Substitutions in a nanobody directed against an AbiEii/AbiGii family nucleotidyl transferase

The target was a gammaproteobacterial nucleotidyl transferase of the AbiEii/AbiGii toxin family, possibly one domain of a larger protein.

Target sequence: MPTDFLSLFVTLNSSGSRYVVVGGLALVMHGIDRLTADVDLIVDLAPEASRAAVQALTTAGFRPLAPVDPLEFSNATVRRAWRTARHMEVFSFWDPDNRRPTVDLFLESPVPFDELWRDAALVELGDVSVRVASIAHLIRLKEIAGRPQDLQDIERLRTLPASSPP

The site comprised the target's N-terminal region (T3 to L6), a helix running through L25 to H30, a strand from A121 to L125 and the C-terminal loop around P161. The binder was a 122-residue nanobody, numbered sequentially rather than by an antibody scheme.

Starting nanobody sequence: QVQLQESGGGLVQAGGSLRLSCAVSGSISSFLVLGWYRQAPGKQREFVASIFWFGETAYRDSVKGRFTISRDNAKNTVYLQMNSLKPEDTAVYYCNARRSLVVTAPEEYNYWGQGTQVTVSS

Here is the predicted structure of the unmutated complex.
Amino acid sequence: MPTDFLSLFVTLNSSGSRYVVVGGLALVMHGIDRLTADVDLIVDLAPEASRAAVQALTTAGFRPLAPVDPLEFSNATVRRAWRTARHMEVFSFWDPDNRRPTVDLFLESPVPFDELWRDAALVELGDVSVRVASIAHLIRLKEIAGRPQDLQDIERLRTLPASSPP
Amino acid sequence: QVQLQESGGGLVQAGGSLRLSCAVSGSISSFLVLGWYRQAPGKQREFVASIFWFGETAYRDSVKGRFTISRDNAKNTVYLQMNSLKPEDTAVYYCNARRSLVVTAPEEYNYWGQGTQVTVSS
């Protein structure tokens, strides 16, 4: 099982682009006991920011699961076509060396990205700092998705103690 | 309530080794990160080593290559093997267990032992 989360986050931080951890790993980071194998991210989808994130992943040896030029992710028209015509929710990168986890980049930010970023909680993994979506935003994202597992996750999130401000 | 108890500290000459143990009164598999911190007199508590639930480890730069964190889930114990000890490693060493990685998480997610003294003489 790919476990080099630290190397992944070092790579993403080196891109200079903003991103927020969401999905199952975000639940785990907040203290919910949940199995997760993939890293789900909402990245800044501005053309230059998203291109920098994709370039950093590609340079670090990640490859797209789909047989496309990964830089197409930075093109908003292409992302919309993937969402509407192919019913994709994420664009995935994998590590051919099987050391680092698969990375799922959301094709849209279901909540405004600047709000997501601003309200994100800080996580420290050794020397590496990462932003994780707030409990409130995780609930909102799962309400939008609305699947049975999402409803269970919302219930767990609502029972977590409130975070203290720094 | 989870309790953490450190042992294995003591006095050692520079270049020597010590192995610290931290017994956890619950299942250590329920924690996201287990770690060691240290505090020298007059200084702030500082990070030494962590082991995450997915098995990766992280170390303070000054101890990399000399210290090794490990865990034994069956014994609910976390270890810190300290080799090539230097006088600047002298401190009280604290075991830490966390159920959340969020920096501002409530204190009930963050468990500390009472500490064990390590003294390295030159």

All structures and changes in binding were computational predictions, and none was checked experimentally. Each design was compared with the template, meaning the best design up to that point.

E56→Q, in CDR2, was predicted to be beneficial. The glutamate had hydrogen-bonded to the backbone of target F5 and L6, but its negative charge lay close to target D4. Glutamine kept the backbone bonds and the packing on D4 and L6, lost the packing on T3, and added a hydrogen bond to D4. Replacing a repulsion with a hydrogen bond at nearly constant size probably explained the gain. This design became the template.

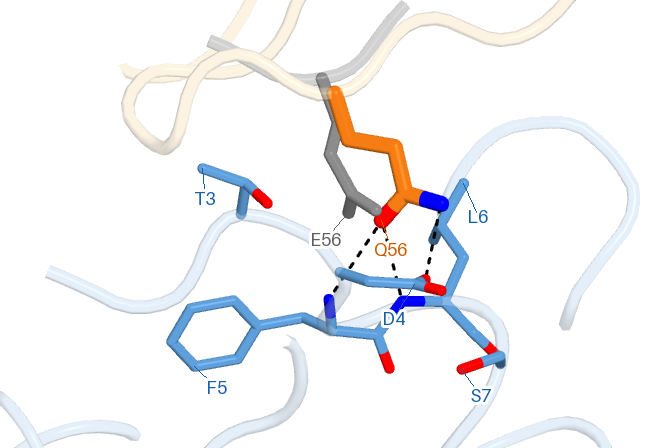
E56→Q with target T3, D4, F5, L6 and S7; in the close-ups, the old side chain is gray, the new one orange and the target's residues blue. Dashes in these pictures mark polar contacts in a single prediction; the text goes by what most predictions agree on, which may be fewer bonds.

F54→I, also in CDR2, was neutral in the prediction. The phenylalanine had rested against target F5. Isoleucine touched both T3 and F5, and binder F52 and W53 now reached F5 too, possibly making up for the missing ring. The template was unchanged.

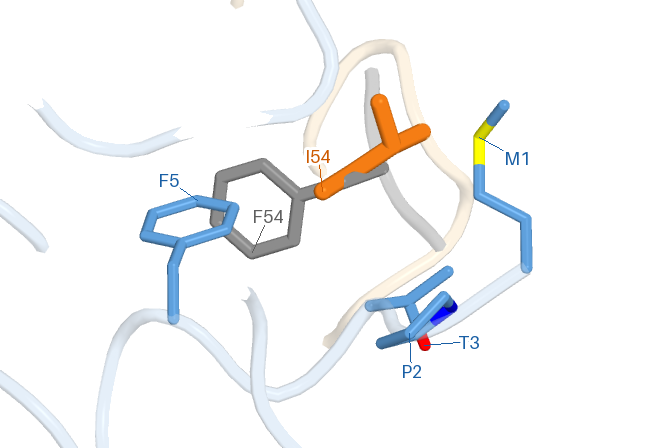
F54→I with target M1, P2, T3 and F5.

L101→W + P106→M, in CDR3, came out far behind in the prediction. In the template, L101 lay against target M29, V123 and L125 and shared a backbone hydrogen bond with M29, while P106 contacted target P161. The variant could not be placed reliably on the target. Tryptophan may have been too bulky, or losing proline may have loosened the loop, but the two effects could not be separated.

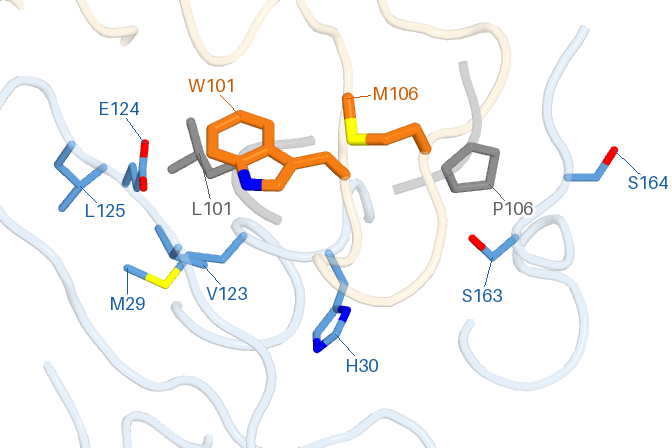
L101→W + P106→M laid onto the earlier design's pose, with target M29, H30, V123, E124, L125, S163 and S164.

F54→L ranked lower than the template. Leucine contacted target T3 and F5, as isoleucine had, but binder Q56 lost its hydrogen bonds to the backbone of target F5 and L6. Since isoleucine was tolerated, the cost probably came from leucine's shape disturbing the neighboring contacts rather than from the loss of aromaticity.

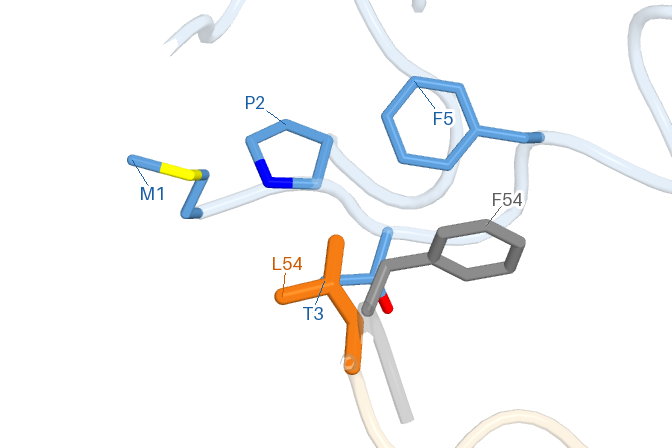
F54→L with target M1, P2, T3 and F5.

S100→I, in CDR3, gave a predicted loss. Serine had hydrogen-bonded to the backbone of target M29, whereas isoleucine, lacking a hydroxyl, leaned on target H30. Binder R98 gained a bond to the backbone of target E124, but binder L101 lost contact with target L125, and binder E108 with target P161. The larger side chain appeared to shift the loop as well as removing a polar anchor.

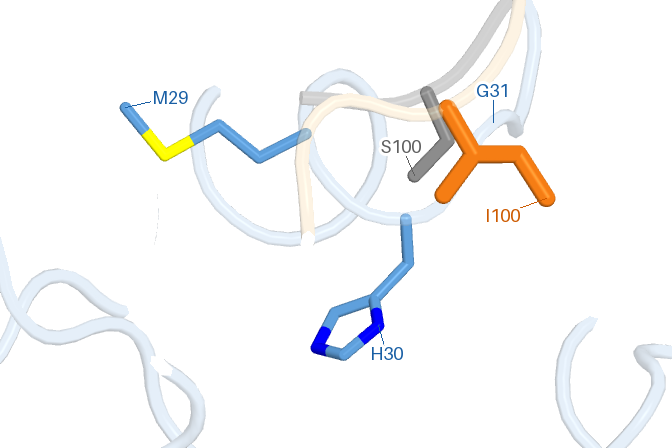
S100→I with target M29, H30 and G31.

F52→L, in CDR2, was expected to reduce affinity. Both side chains lay against target L6 and L125, so the contacts offered no clear explanation. The broader ring may simply have covered these leucines better.

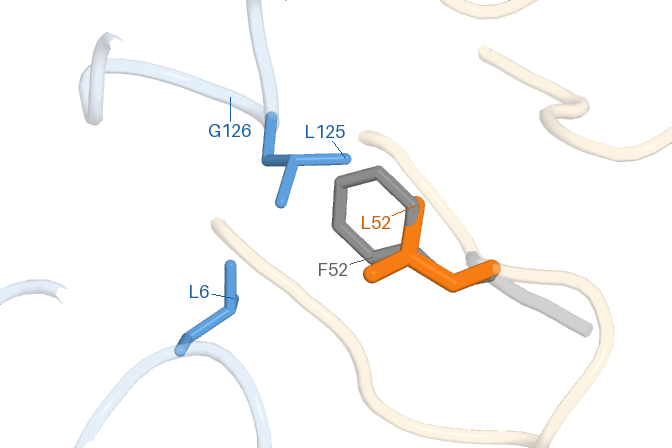
F52→L with target L6, L125 and G126.

A58→K, in CDR2, came out behind in the prediction. Alanine had only grazed target L6 and G126, and lysine formed a salt bridge with target D127. The new contact did not account for the outcome, although exposed salt bridges often fail to repay the cost of desolvating and ordering a long side chain.

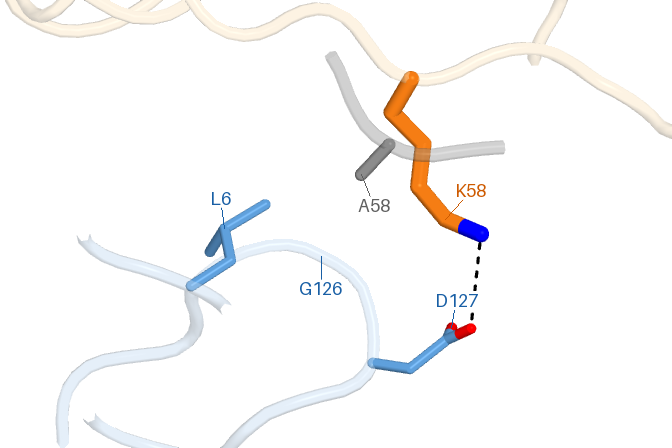
A58→K with target L6, G126 and D127.

W53→F + Y109→M produced a predicted gain. In CDR2, tryptophan had covered target L25 and V28, while phenylalanine touched only V28. In CDR3, methionine took over the tyrosine's contact with target P161. Both positions stayed hydrophobic with less bulk, which may have eased the fit, but the contacts gave no evident reason and neither substitution was tested alone. Both joined Q56 in the template.

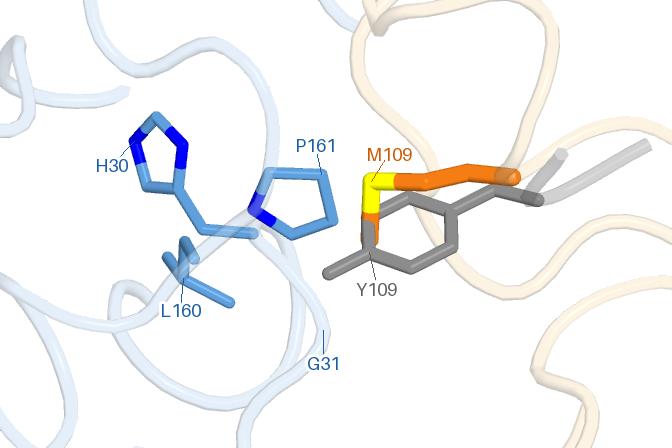
Y109→M with target H30, G31, L160 and P161.

L101→A was predicted to be deleterious. Alanine preserved the backbone hydrogen bond with target M29 and still touched V123, but no longer packed against M29 or L125. Binder S100 gained contact with target H30, and binder F54 lost contact with target L6. Leucine's side chain thus seemed to matter as a filler between the target's helix and strand.

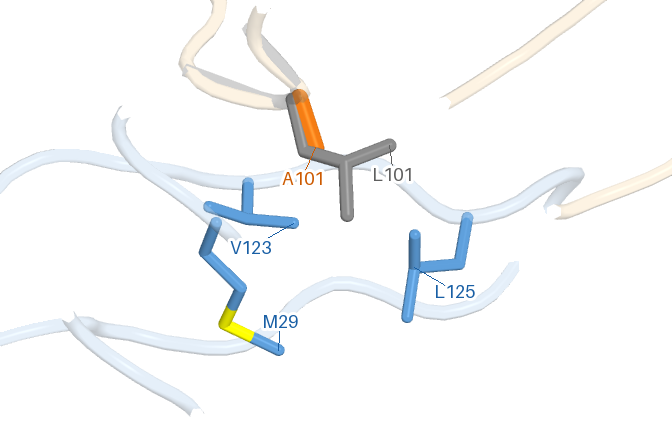
L101→A with target M29, V123 and L125.

With S100→D, the prediction showed a large loss. In place of a complex with serine bonded to the backbone of target M29, no dependable binding arrangement emerged. Backbone carbonyls at the end of a helix favor hydrogen-bond donors, and a negatively charged aspartate would probably suit them poorly.

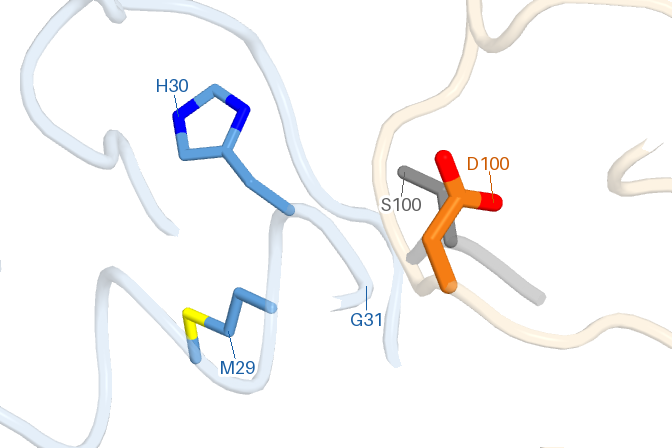
S100→D with target M29, H30 and G31.

F53→Q + R99→V ranked far lower. Glutamine made no persistent contact with the target, where phenylalanine had rested on V28. In CDR3, valine packed against target G31, which arginine had only brushed, and framework residue F47 reached target G126. However, binder L32 lost target M29, binder F54 lost target L6, and binder Q56 lost its bond to the L6 backbone. A polar residue facing a hydrophobic helix was a plausible cause, though R99→V may also have contributed.

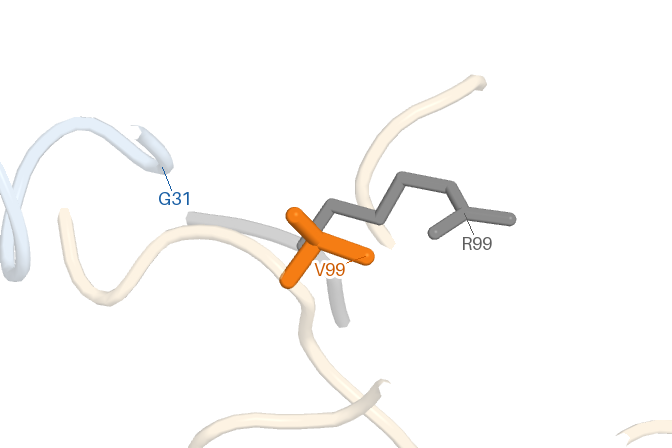
R99→V with target G31.

F52→L, repeated on the updated template, was again predicted to be deleterious. Leucine kept the phenylalanine's contact with target L125, but binder F54 lost target L6 and binder Q56 lost its bond to the backbone of target F5. Binder D61 also no longer lay near the like-charged target D127, a change that did not rescue the design. The two tests together suggested that the ring helped seat CDR2.

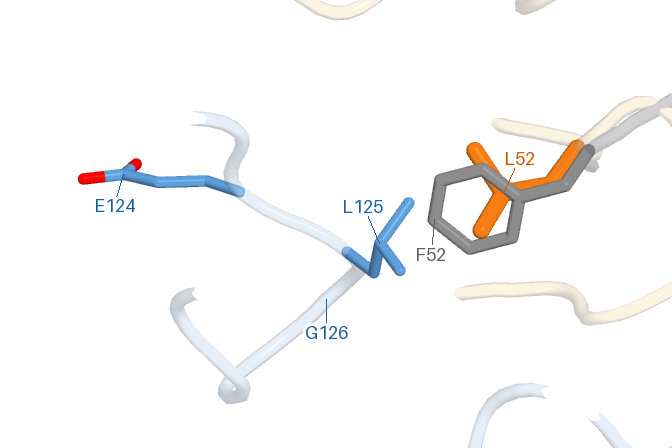
F52→L with target E124, L125 and G126.

V102→R, in CDR3, was expected to reduce affinity sharply. Valine had sat against target H30 and A121, and with arginine the nanobody found no credible position on the target. A long, charged side chain was probably hard to accommodate in this compact space.

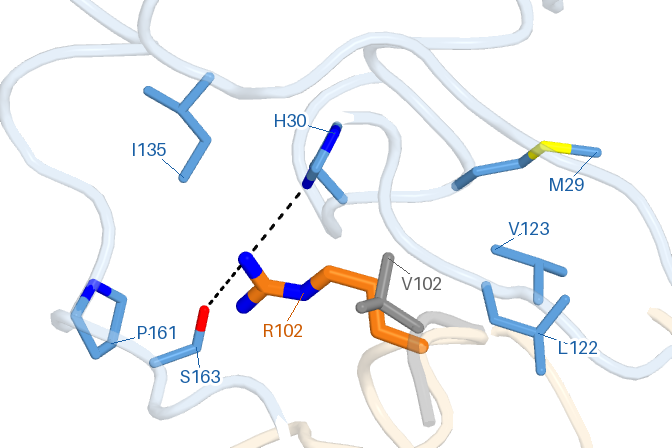
V102→R with target M29, H30, L122, V123, I135, P161 and S163.

L32→V, in CDR1, came out ahead in the prediction. Leucine had contacted target V28 and M29, and valine kept only V28, while binder F53 now reached target L25 as well. The shorter side chain may have let the neighboring ring settle more fully on the helix. V32 was carried into the template.

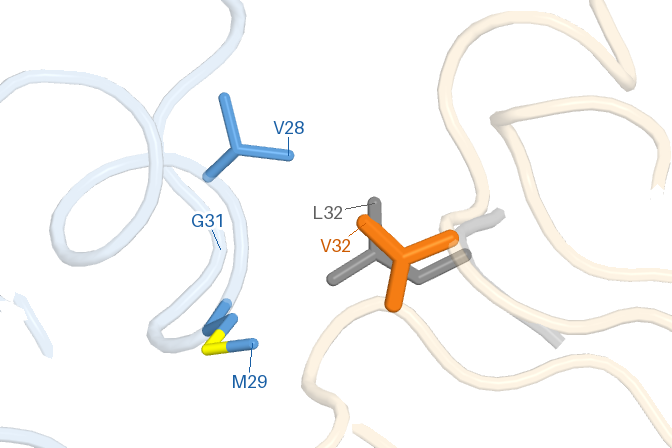
L32→V with target V28, M29 and G31.

V32→I + F53→L gave a large predicted loss. Isoleucine maintained the contact with target V28, but leucine had no stable partner where phenylalanine had covered target L25 and V28. Binder F54 also lost target L6, and binder Q56 lost both its hydrogen bond and its packing with target D4. As with glutamine, losing the ring at 53 coincided with wider disruption of CDR2, although the added bulk at 32 could have shared responsibility.

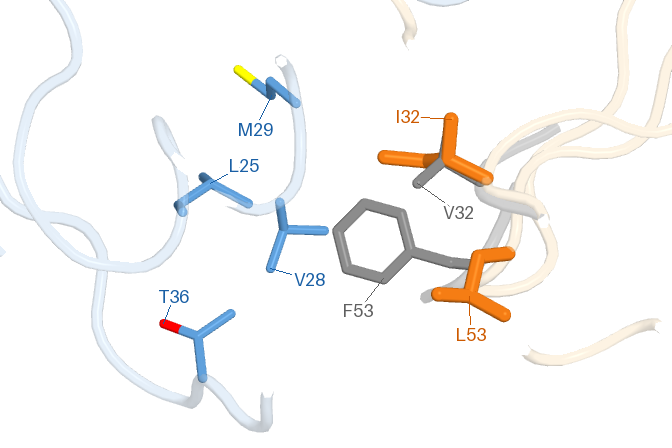
V32→I + F53→L with target L25, V28, M29 and T36.

S100→Q came out far behind in the prediction. Glutamine lay against target H30 and did not reproduce serine's bond to the M29 backbone, despite being able to donate hydrogen bonds. Taken with isoleucine and aspartate, this suggested that the position needed a donor that was also very short.

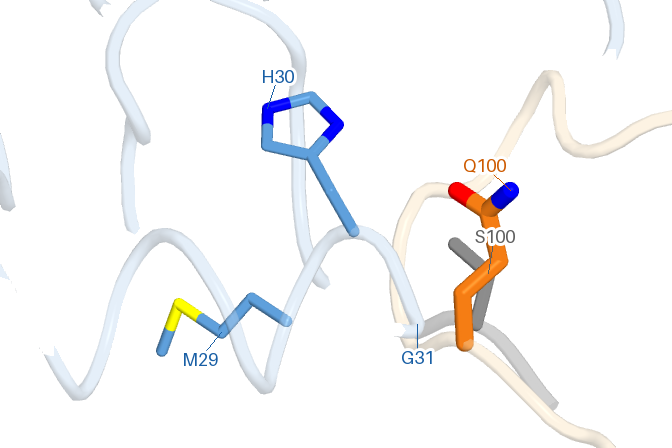
S100→Q with target M29, H30 and G31.

The best design overall carried L32→V + W53→F + E56→Q + Y109→M. It ranked far higher than the starting nanobody, and its interface was predicted with confidence.

Final nanobody sequence: QVQLQESGGGLVQAGGSLRLSCAVSGSISSFVVLGWYRQAPGKQREFVASIFFFGQTAYRDSVKGRFTISRDNAKNTVYLQMNSLKPEDTAVYYCNARRSLVVTAPEEMNYWGQGTQVTVSS

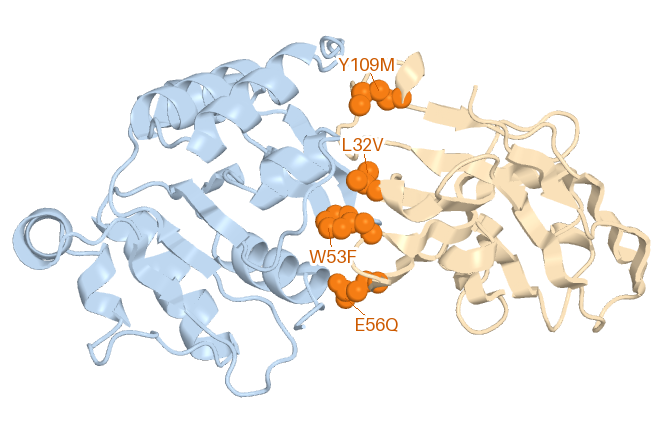
The whole final complex, with the target in pale blue, the binder in pale orange and the side chains that differ from the start as orange spheres.

Overall, the predictions favored a closely fitting hydrophobic surface secured by hydrogen bonds to the target's backbone. In CDR2, they preferred neutral glutamine at 56 beside target D4, and phenylalanine at 52 against target L125. Phenylalanine or isoleucine suited position 54, next to target F5. Against target L25 and V28, they favored a compact valine at 32 and apparently an aromatic ring at 53, although the latter was only varied alongside other substitutions.

In CDR3, the predictions favored serine at 100 for the backbone of target M29, leucine at 101 against target M29, V123 and L125, and a small hydrophobic residue at 102 against target H30 and A121. Binder V103 and T104, which were never varied, formed backbone hydrogen bonds with target L122 and S164, while binder P106, E108 and M109 gathered around target P161. The predictions argued against a negative charge at 56, leucine at 52 or 54, lysine at 58, larger or charged residues at 100, truncation at 101 and arginine at 102.